# Shaping a minibinder against a carboxymuconolactone decarboxylase-like protein

The target is a protein from Actinomycetota that contains a carboxymuconolactone decarboxylase-like domain. Its site combines hydrophobic and polar side chains on helices with glycine-containing loops, whose backbones offer hydrogen-bonding partners.

The target sequence, possibly one domain of the protein: MDSERRERGLRVLGEVYAADLGITGDKDPYQEITVDHLFADVWTRPGLSIAERRMLVIGVVAALGRADLAELQFSSALARNELTPEQVDEIVVHLTHYVGWPQGSAINDAAQRAIAGHRGDG

The starting binder, 69 residues long: SEQERRYREAQRFLRIAKAAVETGDFSRAASKLLYALTPLGGLDLNPEERAVYDEARALAAEYMWDYIV

Folding the sequences together gives this model.
Amino acid sequence: MDSERRERGLRVLGEVYAADLGITGDKDPYQEITVDHLFADVWTRPGLSIAERRMLVIGVVAALGRADLAELQFSSALARNELTPEQVDEIVVHLTHYVGWPQGSAINDAAQRAIAGHRGDG
Amino acid sequence: SEQERRYREAQRFLRIAKAAVETGDFSRAASKLLYALTPLGGLDLNPEERAVYDEARALAAEYMWDYIV
């Protein structure tokens, strides 16, 4: 195991989600590859910024109908100043016209909860 | 003080996150754990602040991790 890769993966994961999770990176093989490859080597590639990569993830999550996954993405983006609340609203408007109104409605609910939480950070 | 305000904020969101876990609202719990961790992150913490931060980190490892993609 490469300890520099693990450390980089944990650091980048914390940067992407704006939080220092208490994970070790080795709980199981799924966590290992997520930390040591996805975050250590893919999210770090210079061709797209974290913000640009997050936009792709939001689109995929919306298409999968996973509003529960979208809420954290919006919250992390707001916490990092990647998106303003107004831009979050624009994302919802745009994606609704691609994923349909039932899924768009669920994504909007997630977005509004993220915006409300962000404003309550004080 | 500002650090005391941040401590109170972290406590509030940790309480909300724990309630969300108890009711099975895990996406809400994950979001609130972000807000429980943010105010104290990177600070030099006294024991009370450390206890809150460490609990939030432990819960995040358990409940927020499932929402990381």

All structures and effects on binding described here are computed by a structure prediction model, and none is measured in a laboratory. Each mutant is built on the running best, initially the starting binder, and compared with it. Target residues are always labelled as such; all others belong to the binder.

## The faces of helices 2 and 3 and the binder's tail

Arg5Asp + Ala61Ser ranks about level with the starting binder, which stays the running best. Position 5, in helix 1, has no lasting target contact with either side chain. In helix 3, Ser61 gives up alanine's packing against target Ile23 and forms a backbone hydrogen bond with target Leu21.

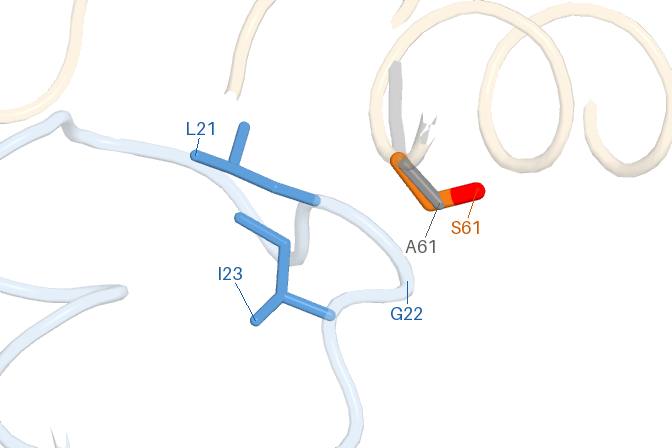
Ala61Ser beside target Leu21, Gly22 and Ile23, with the old side chain gray, the new one orange and target residues blue. Each close-up shows one of several predicted models, with close polar atoms joined by dashes; the description keeps to bonds found in a majority of the models.

Arg12Lys + Tyr35Trp leaves predicted affinity essentially unchanged and is not kept. Lys12 hydrogen-bonds to the backbone of target Gly120, and the larger ring at position 35, in helix 2, additionally reaches target Leu78 and Ala79. Extra contacts need not improve a design.

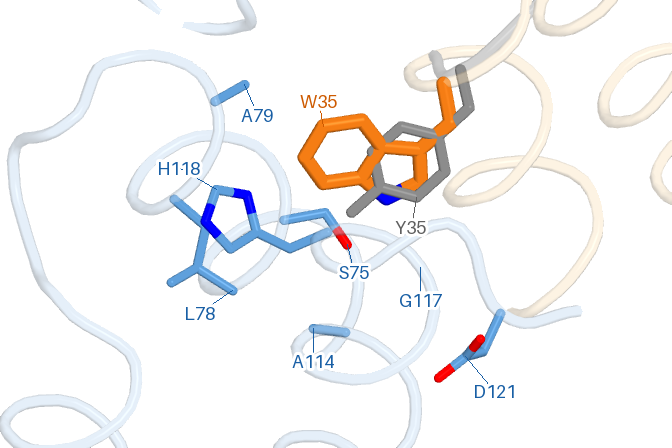
Tyr35Trp among target Ser75, Leu78, Ala79, Gly117 and His118.

Leu34Glu + Tyr67Val is predicted to bind far more weakly. Leu34 rests against target Ala18 and Ser75, whereas glutamate hydrogen-bonds to target Ser75 and Ser76, which may not repay the cost of stripping water from its charge. Val67, in helix 3, also loses tyrosine's contact with target Asp68.

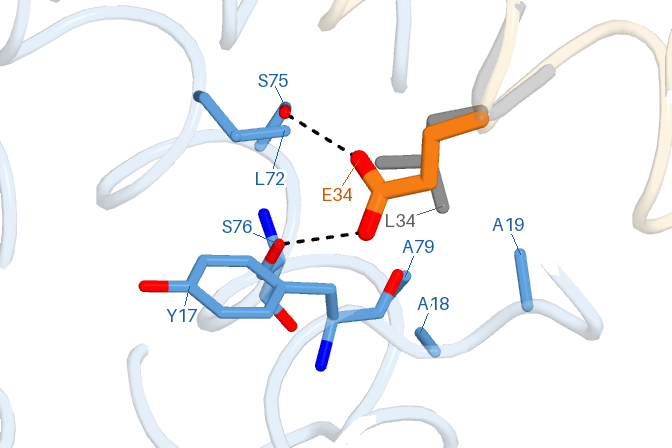
Leu34Glu near target Ala18, Leu72, Ser75 and Ser76.

Ser27Asn + Val69Met is computed to be neutral and is set aside. Asn27 adds a hydrogen bond to target Glu71. At the tip of the tail, Met69 exchanges target Leu69 for target Val57 as a packing partner and retains the backbone bond to target Tyr17.

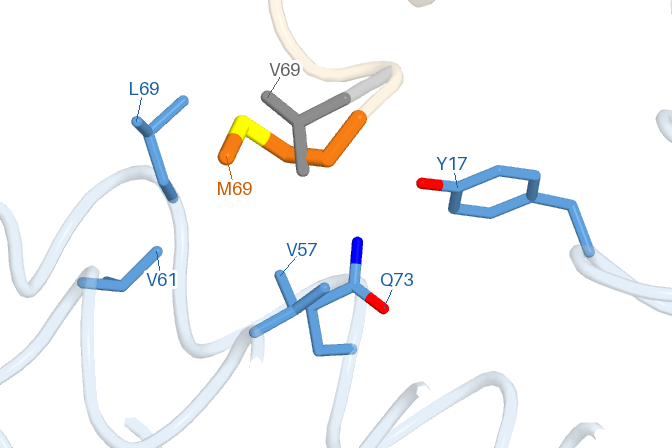
Val69Met with target Tyr17, Val57 and Leu69.

Leu34Ala + Val69His ranks far lower. His69 preserves valine's contacts, but Ala34 only grazes the target. Both mutants lacking Leu34 fare badly, suggesting a need for hydrophobic bulk there, although each carries a second mutation.

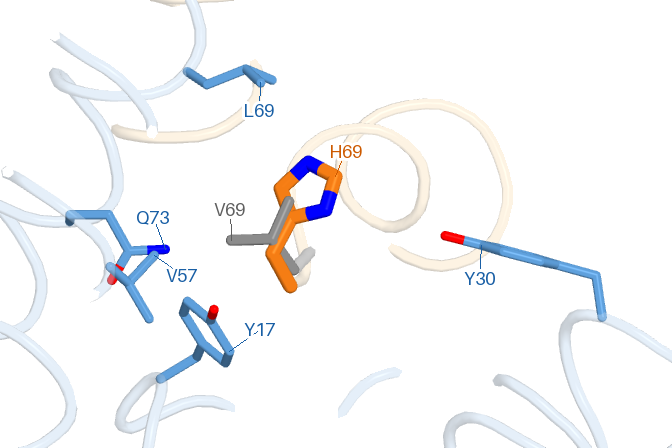
Val69His near target Tyr17, Leu69 and Gln73.

Arg5His + Ile68Val makes no appreciable difference to predicted affinity and is not adopted. Position 5 still lacks a stable partner. The shorter Val68 loses target Leu13 and Leu21 but keeps the aromatic target residues Tyr17 and Phe39, which apparently suffices here.

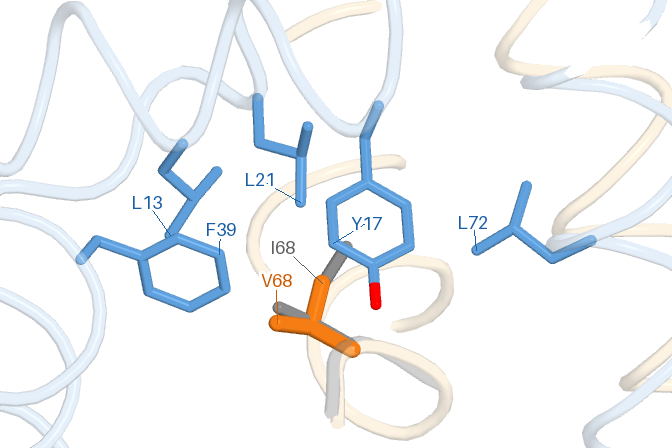
Ile68Val among target Leu13, Tyr17, Leu21 and Phe39.

With Phe13Leu + Ala61Leu, predicted affinity decreases. Leu13 loses phenylalanine's light touch on target Gly117 and Asp121, while Leu61 packs against the same residues as alanine. Elsewhere, Leu34 and Leu37 lose their packing with target Ala18 and Ala19, so the cost may be indirect.

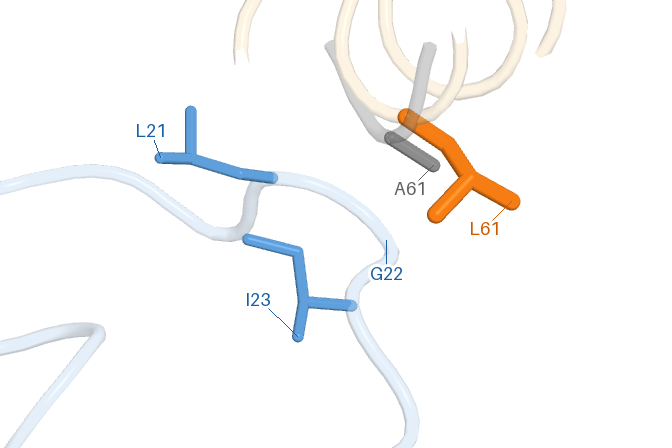
Ala61Leu beside target Leu21, Gly22 and Ile23.

## Side chains along the target's loops

Ser31Met + Thr38Gln is predicted to bind more tightly and becomes the running best. In helix 2, Met31 trades a hydrogen bond to target Ser75 for packing against target Leu72. Where Thr38 only brushes target Ala18, Gln38 lies against target Ala18 and Ala79 and hydrogen-bonds to target Ser75, Ser76 and the Tyr17 backbone. Its longer reach and neutral amide seem to suit this polar gap, though either mutation may supply the gain.

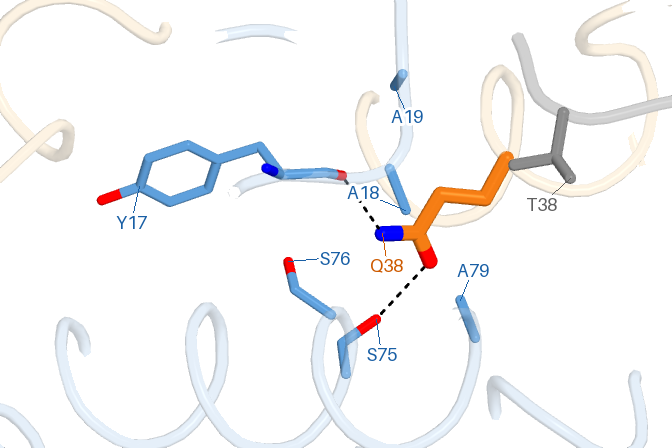
Thr38Gln among target Tyr17, Ala18, Ser75, Ser76 and Ala79.

Glu9Asp + Leu37Asn is inferior by the score. The shorter Asp9 no longer reaches target Gly120. Asn37 gains packing with target Leu21, but neighboring Gln38 loses its hold on target Tyr17 and Ala18, which may outweigh that gain.

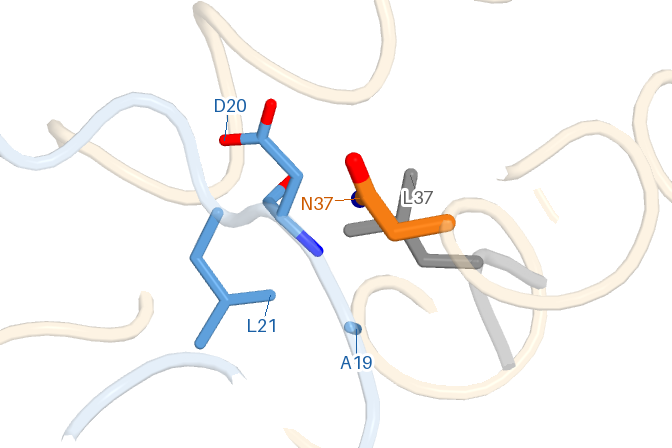
Leu37Asn next to target Ala19, Asp20 and Leu21.

Pro39Arg + Arg57Ser ranks higher, and both mutations join the running best. Pro39 has no persistent target contact, whereas Arg39 hydrogen-bonds to the backbone of target His118 and lies against target Gly120. Removing proline may also steady helix 2. In helix 3, Ser57 replaces a salt bridge to target Asp20 with hydrogen bonds to the backbone of target Asp20 and Gly22, so a small hydroxyl appears to fit this loop.

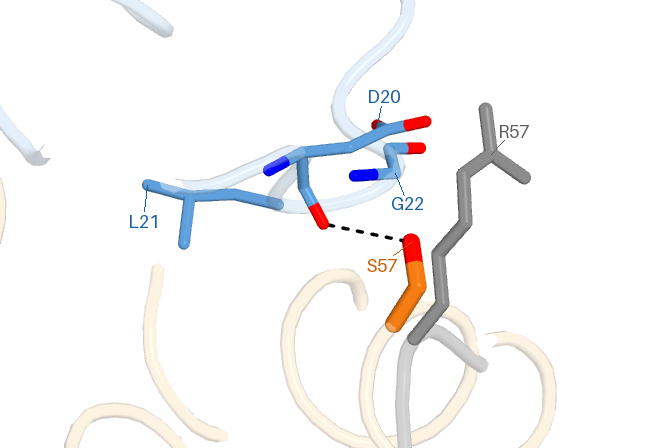
Arg57Ser beside target Asp20, Leu21 and Gly22.

Tyr35Met + Leu37Ala is computed to be unfavorable. Tyr35 hydrogen-bonds to target Glu71 and the backbone of target Arg113 while packing against target Ser75, Ala114 and Gly117. Methionine, with neither ring nor hydroxyl, keeps only the glycine contact. Ala37 also loosens the packing against target Ala19, so both losses may matter.

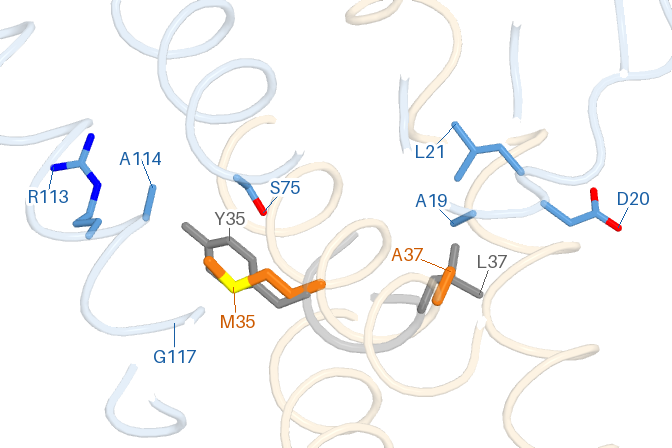
Tyr35Met + Leu37Ala with target Ala19, Ser75, Arg113, Ala114 and Gly117.

Gln38Ile + Ser57Arg lowers predicted affinity. Ile38 still meets target Ala18 and Ala79 but cannot form glutamine's side-chain hydrogen bonds. Arg57 recovers its salt bridge at the expense of serine's bonds to the target backbone. Packing and charge pairing seem to be poor substitutes here.

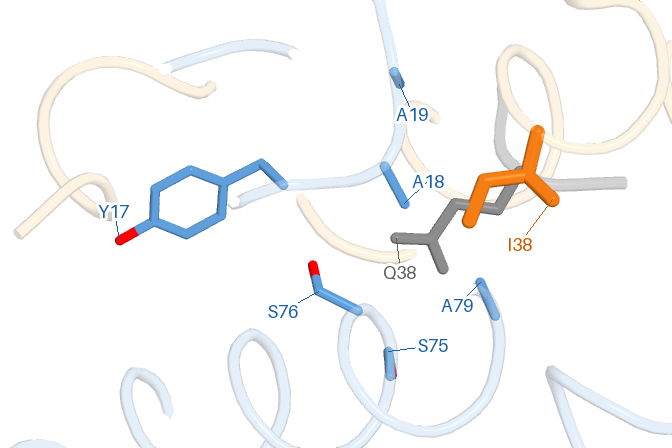
Gln38Ile among target Ala18, Ser75, Ser76 and Ala79.

## Helix 1, the aromatic contacts and their surroundings

Arg12His + Trp65Asn is predicted to bind more weakly. His12 loses the hydrogen bond that arginine now makes to the backbone of target Gly120. In helix 3, Trp65 spreads over target Ile23, Tyr30, Gln31 and Thr34, while asparagine only hydrogen-bonds to target Gln31, probably leaving much of that surface uncovered.

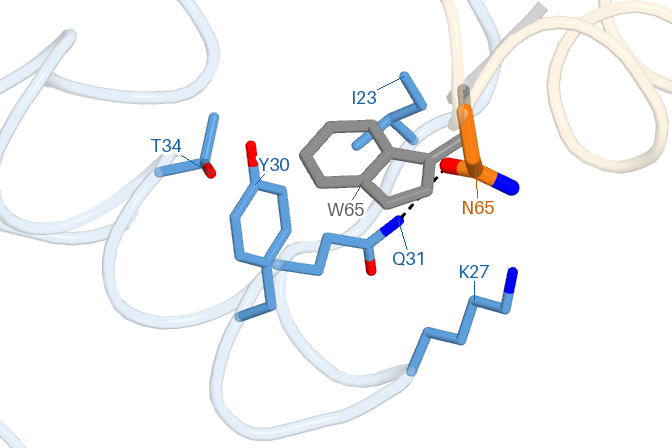
Trp65Asn facing target Ile23, Tyr30, Gln31 and Thr34.

Glu9Gln + Ile16Ala ranks about the same, so the running best stands. Gln9 keeps the contact with target Gly120, and Ala16 gives up only a marginal one with target Gly122. The negative charge at position 9 appears dispensable.

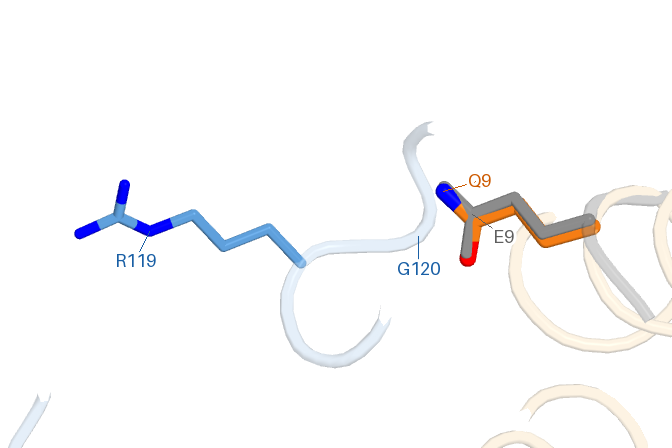
Glu9Gln near target Arg119 and Gly120.

Arg39Ser + Tyr53Asn ranks lower. Neither replacement holds a contact with the target. Arginine's bond to the backbone of target His118 disappears, as do tyrosine's packing and hydrogen bond with target Asp20. Both positions plausibly need length to reach their partners.

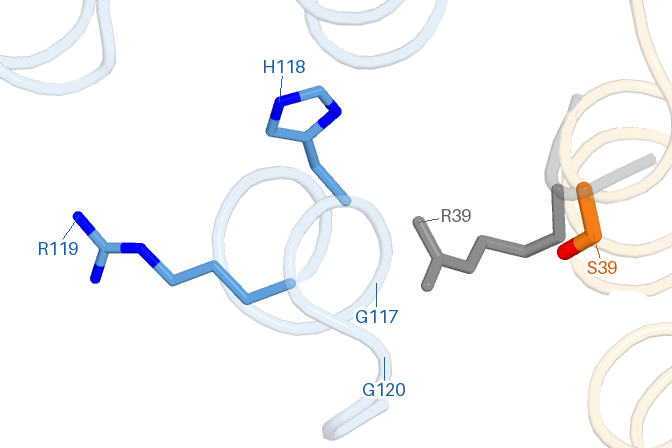
Arg39Ser beside target Gly117, His118, Arg119 and Gly120.

For Met64Phe + Ile68Trp, predicted affinity decreases. Phe64 retains target Leu21 and adds target Leu72, but Trp68 loses isoleucine's packing with target Tyr17, Leu21 and Phe39. Given the earlier tolerance of valine, tryptophan is probably too large for this pocket.

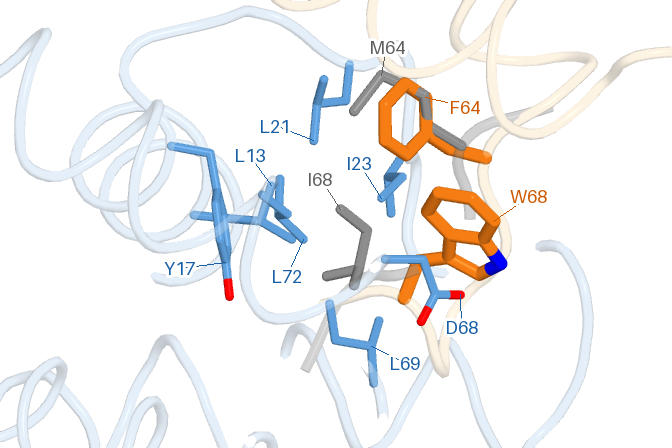
Met64Phe + Ile68Trp with target Tyr17, Leu21, Leu69 and Leu72.

Glu9Lys + Ala60Met is computed to be strongly unfavorable. Lys9 still meets target Gly120 and Met60 still meets target Leu21, so their own contacts do not explain the drop. Arg12 and Phe13 do lose contacts with the target's terminal loop. Repulsion between Lys9 and Arg12, or crowding at position 60, could be responsible.

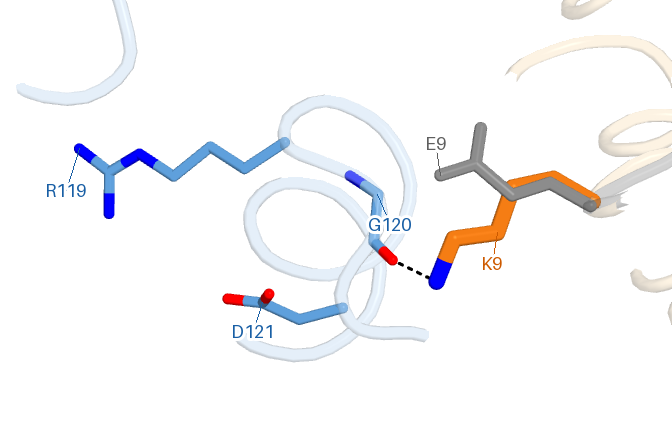
Glu9Lys near target Arg119, Gly120 and Asp121.

Ser57Thr + Ile68Val is inferior by the score. Threonine keeps a hydroxyl yet loses serine's bonds to the backbone of target Asp20 and Gly22, and Val68 loses target Leu21. Since Ile68Val is tolerated in an earlier mutant, suspicion falls on threonine's extra methyl group, although the backgrounds differ.

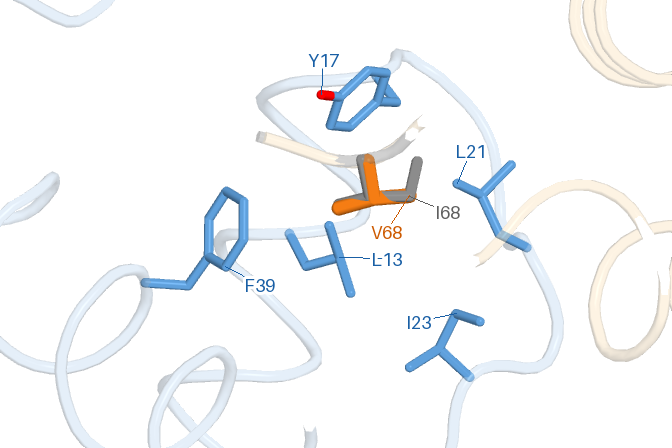
Ile68Val with target Tyr17, Leu21, Ile23 and Phe39.

Arg12Asn + Gln38Tyr is predicted to bind more weakly. Tyr38 preserves most of glutamine's interactions but not the hydrogen bond to target Ser75. Asn12 loses the bond to target Gly120, and Glu9 and Phe13 also let go of that residue, so the cost may lie in helix 1.

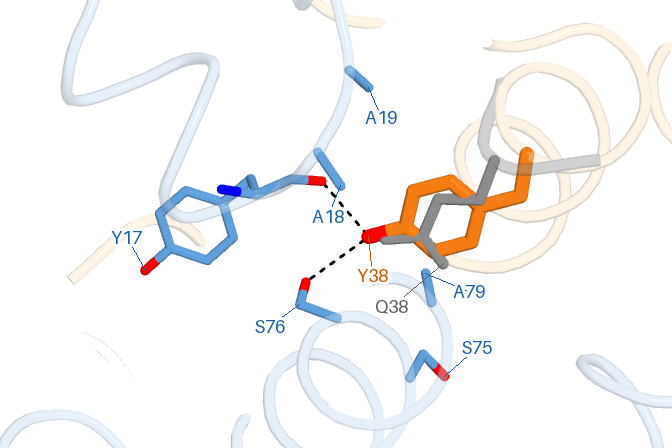
Gln38Tyr among target Tyr17, Ala18, Ser75, Ser76 and Ala79.

## The whole interface

The overall best design carries Ser31Met + Thr38Gln + Pro39Arg + Arg57Ser. It ranks far higher than the starting binder, and its interface is predicted with confidence.

Its sequence: SEQERRYREAQRFLRIAKAAVETGDFSRAAMKLLYALQRLGGLDLNPEERAVYDEASALAAEYMWDYIV

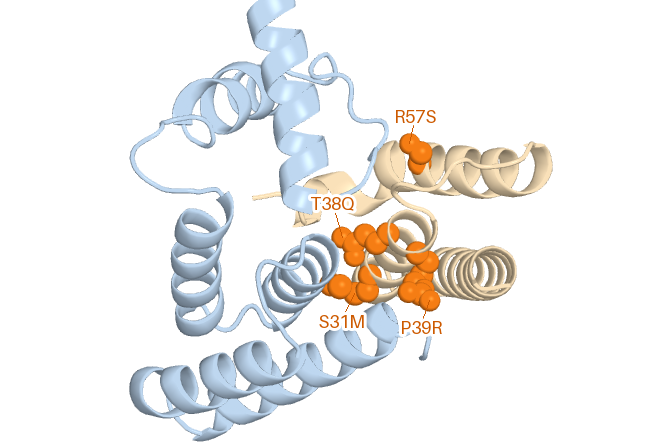
The final complex, with the target pale blue, the binder pale orange and side chains that differ from the start as orange spheres.

Because the mutations come in pairs, preferences at single positions remain inferences. On helix 2, the predictions favor hydrophobic Met31 and Leu34 against target Leu72, leucine at 37, an aromatic ring at 35, and glutamine at 38 to link target Tyr17 with target Ser75 and Ser76. Long basic side chains at 12 and 39, accompanied by Phe13, engage the backbone near the target's C-terminus.

On helix 3 and the tail, they favor Tyr53 and small residues at 57, 60 and 61 along the target's Asp20 to Gly22 loop, with serine preferred at 57. They also favor a broad ring at 65 and a medium-sized aliphatic side chain at 68.

The predictions argue against charge or a very small side chain at 34, extra bulk at 60 or 68, lysine at 9, and replacements that sacrifice hydrogen bonds to the target's backbone at 12, 38, 39 or 53.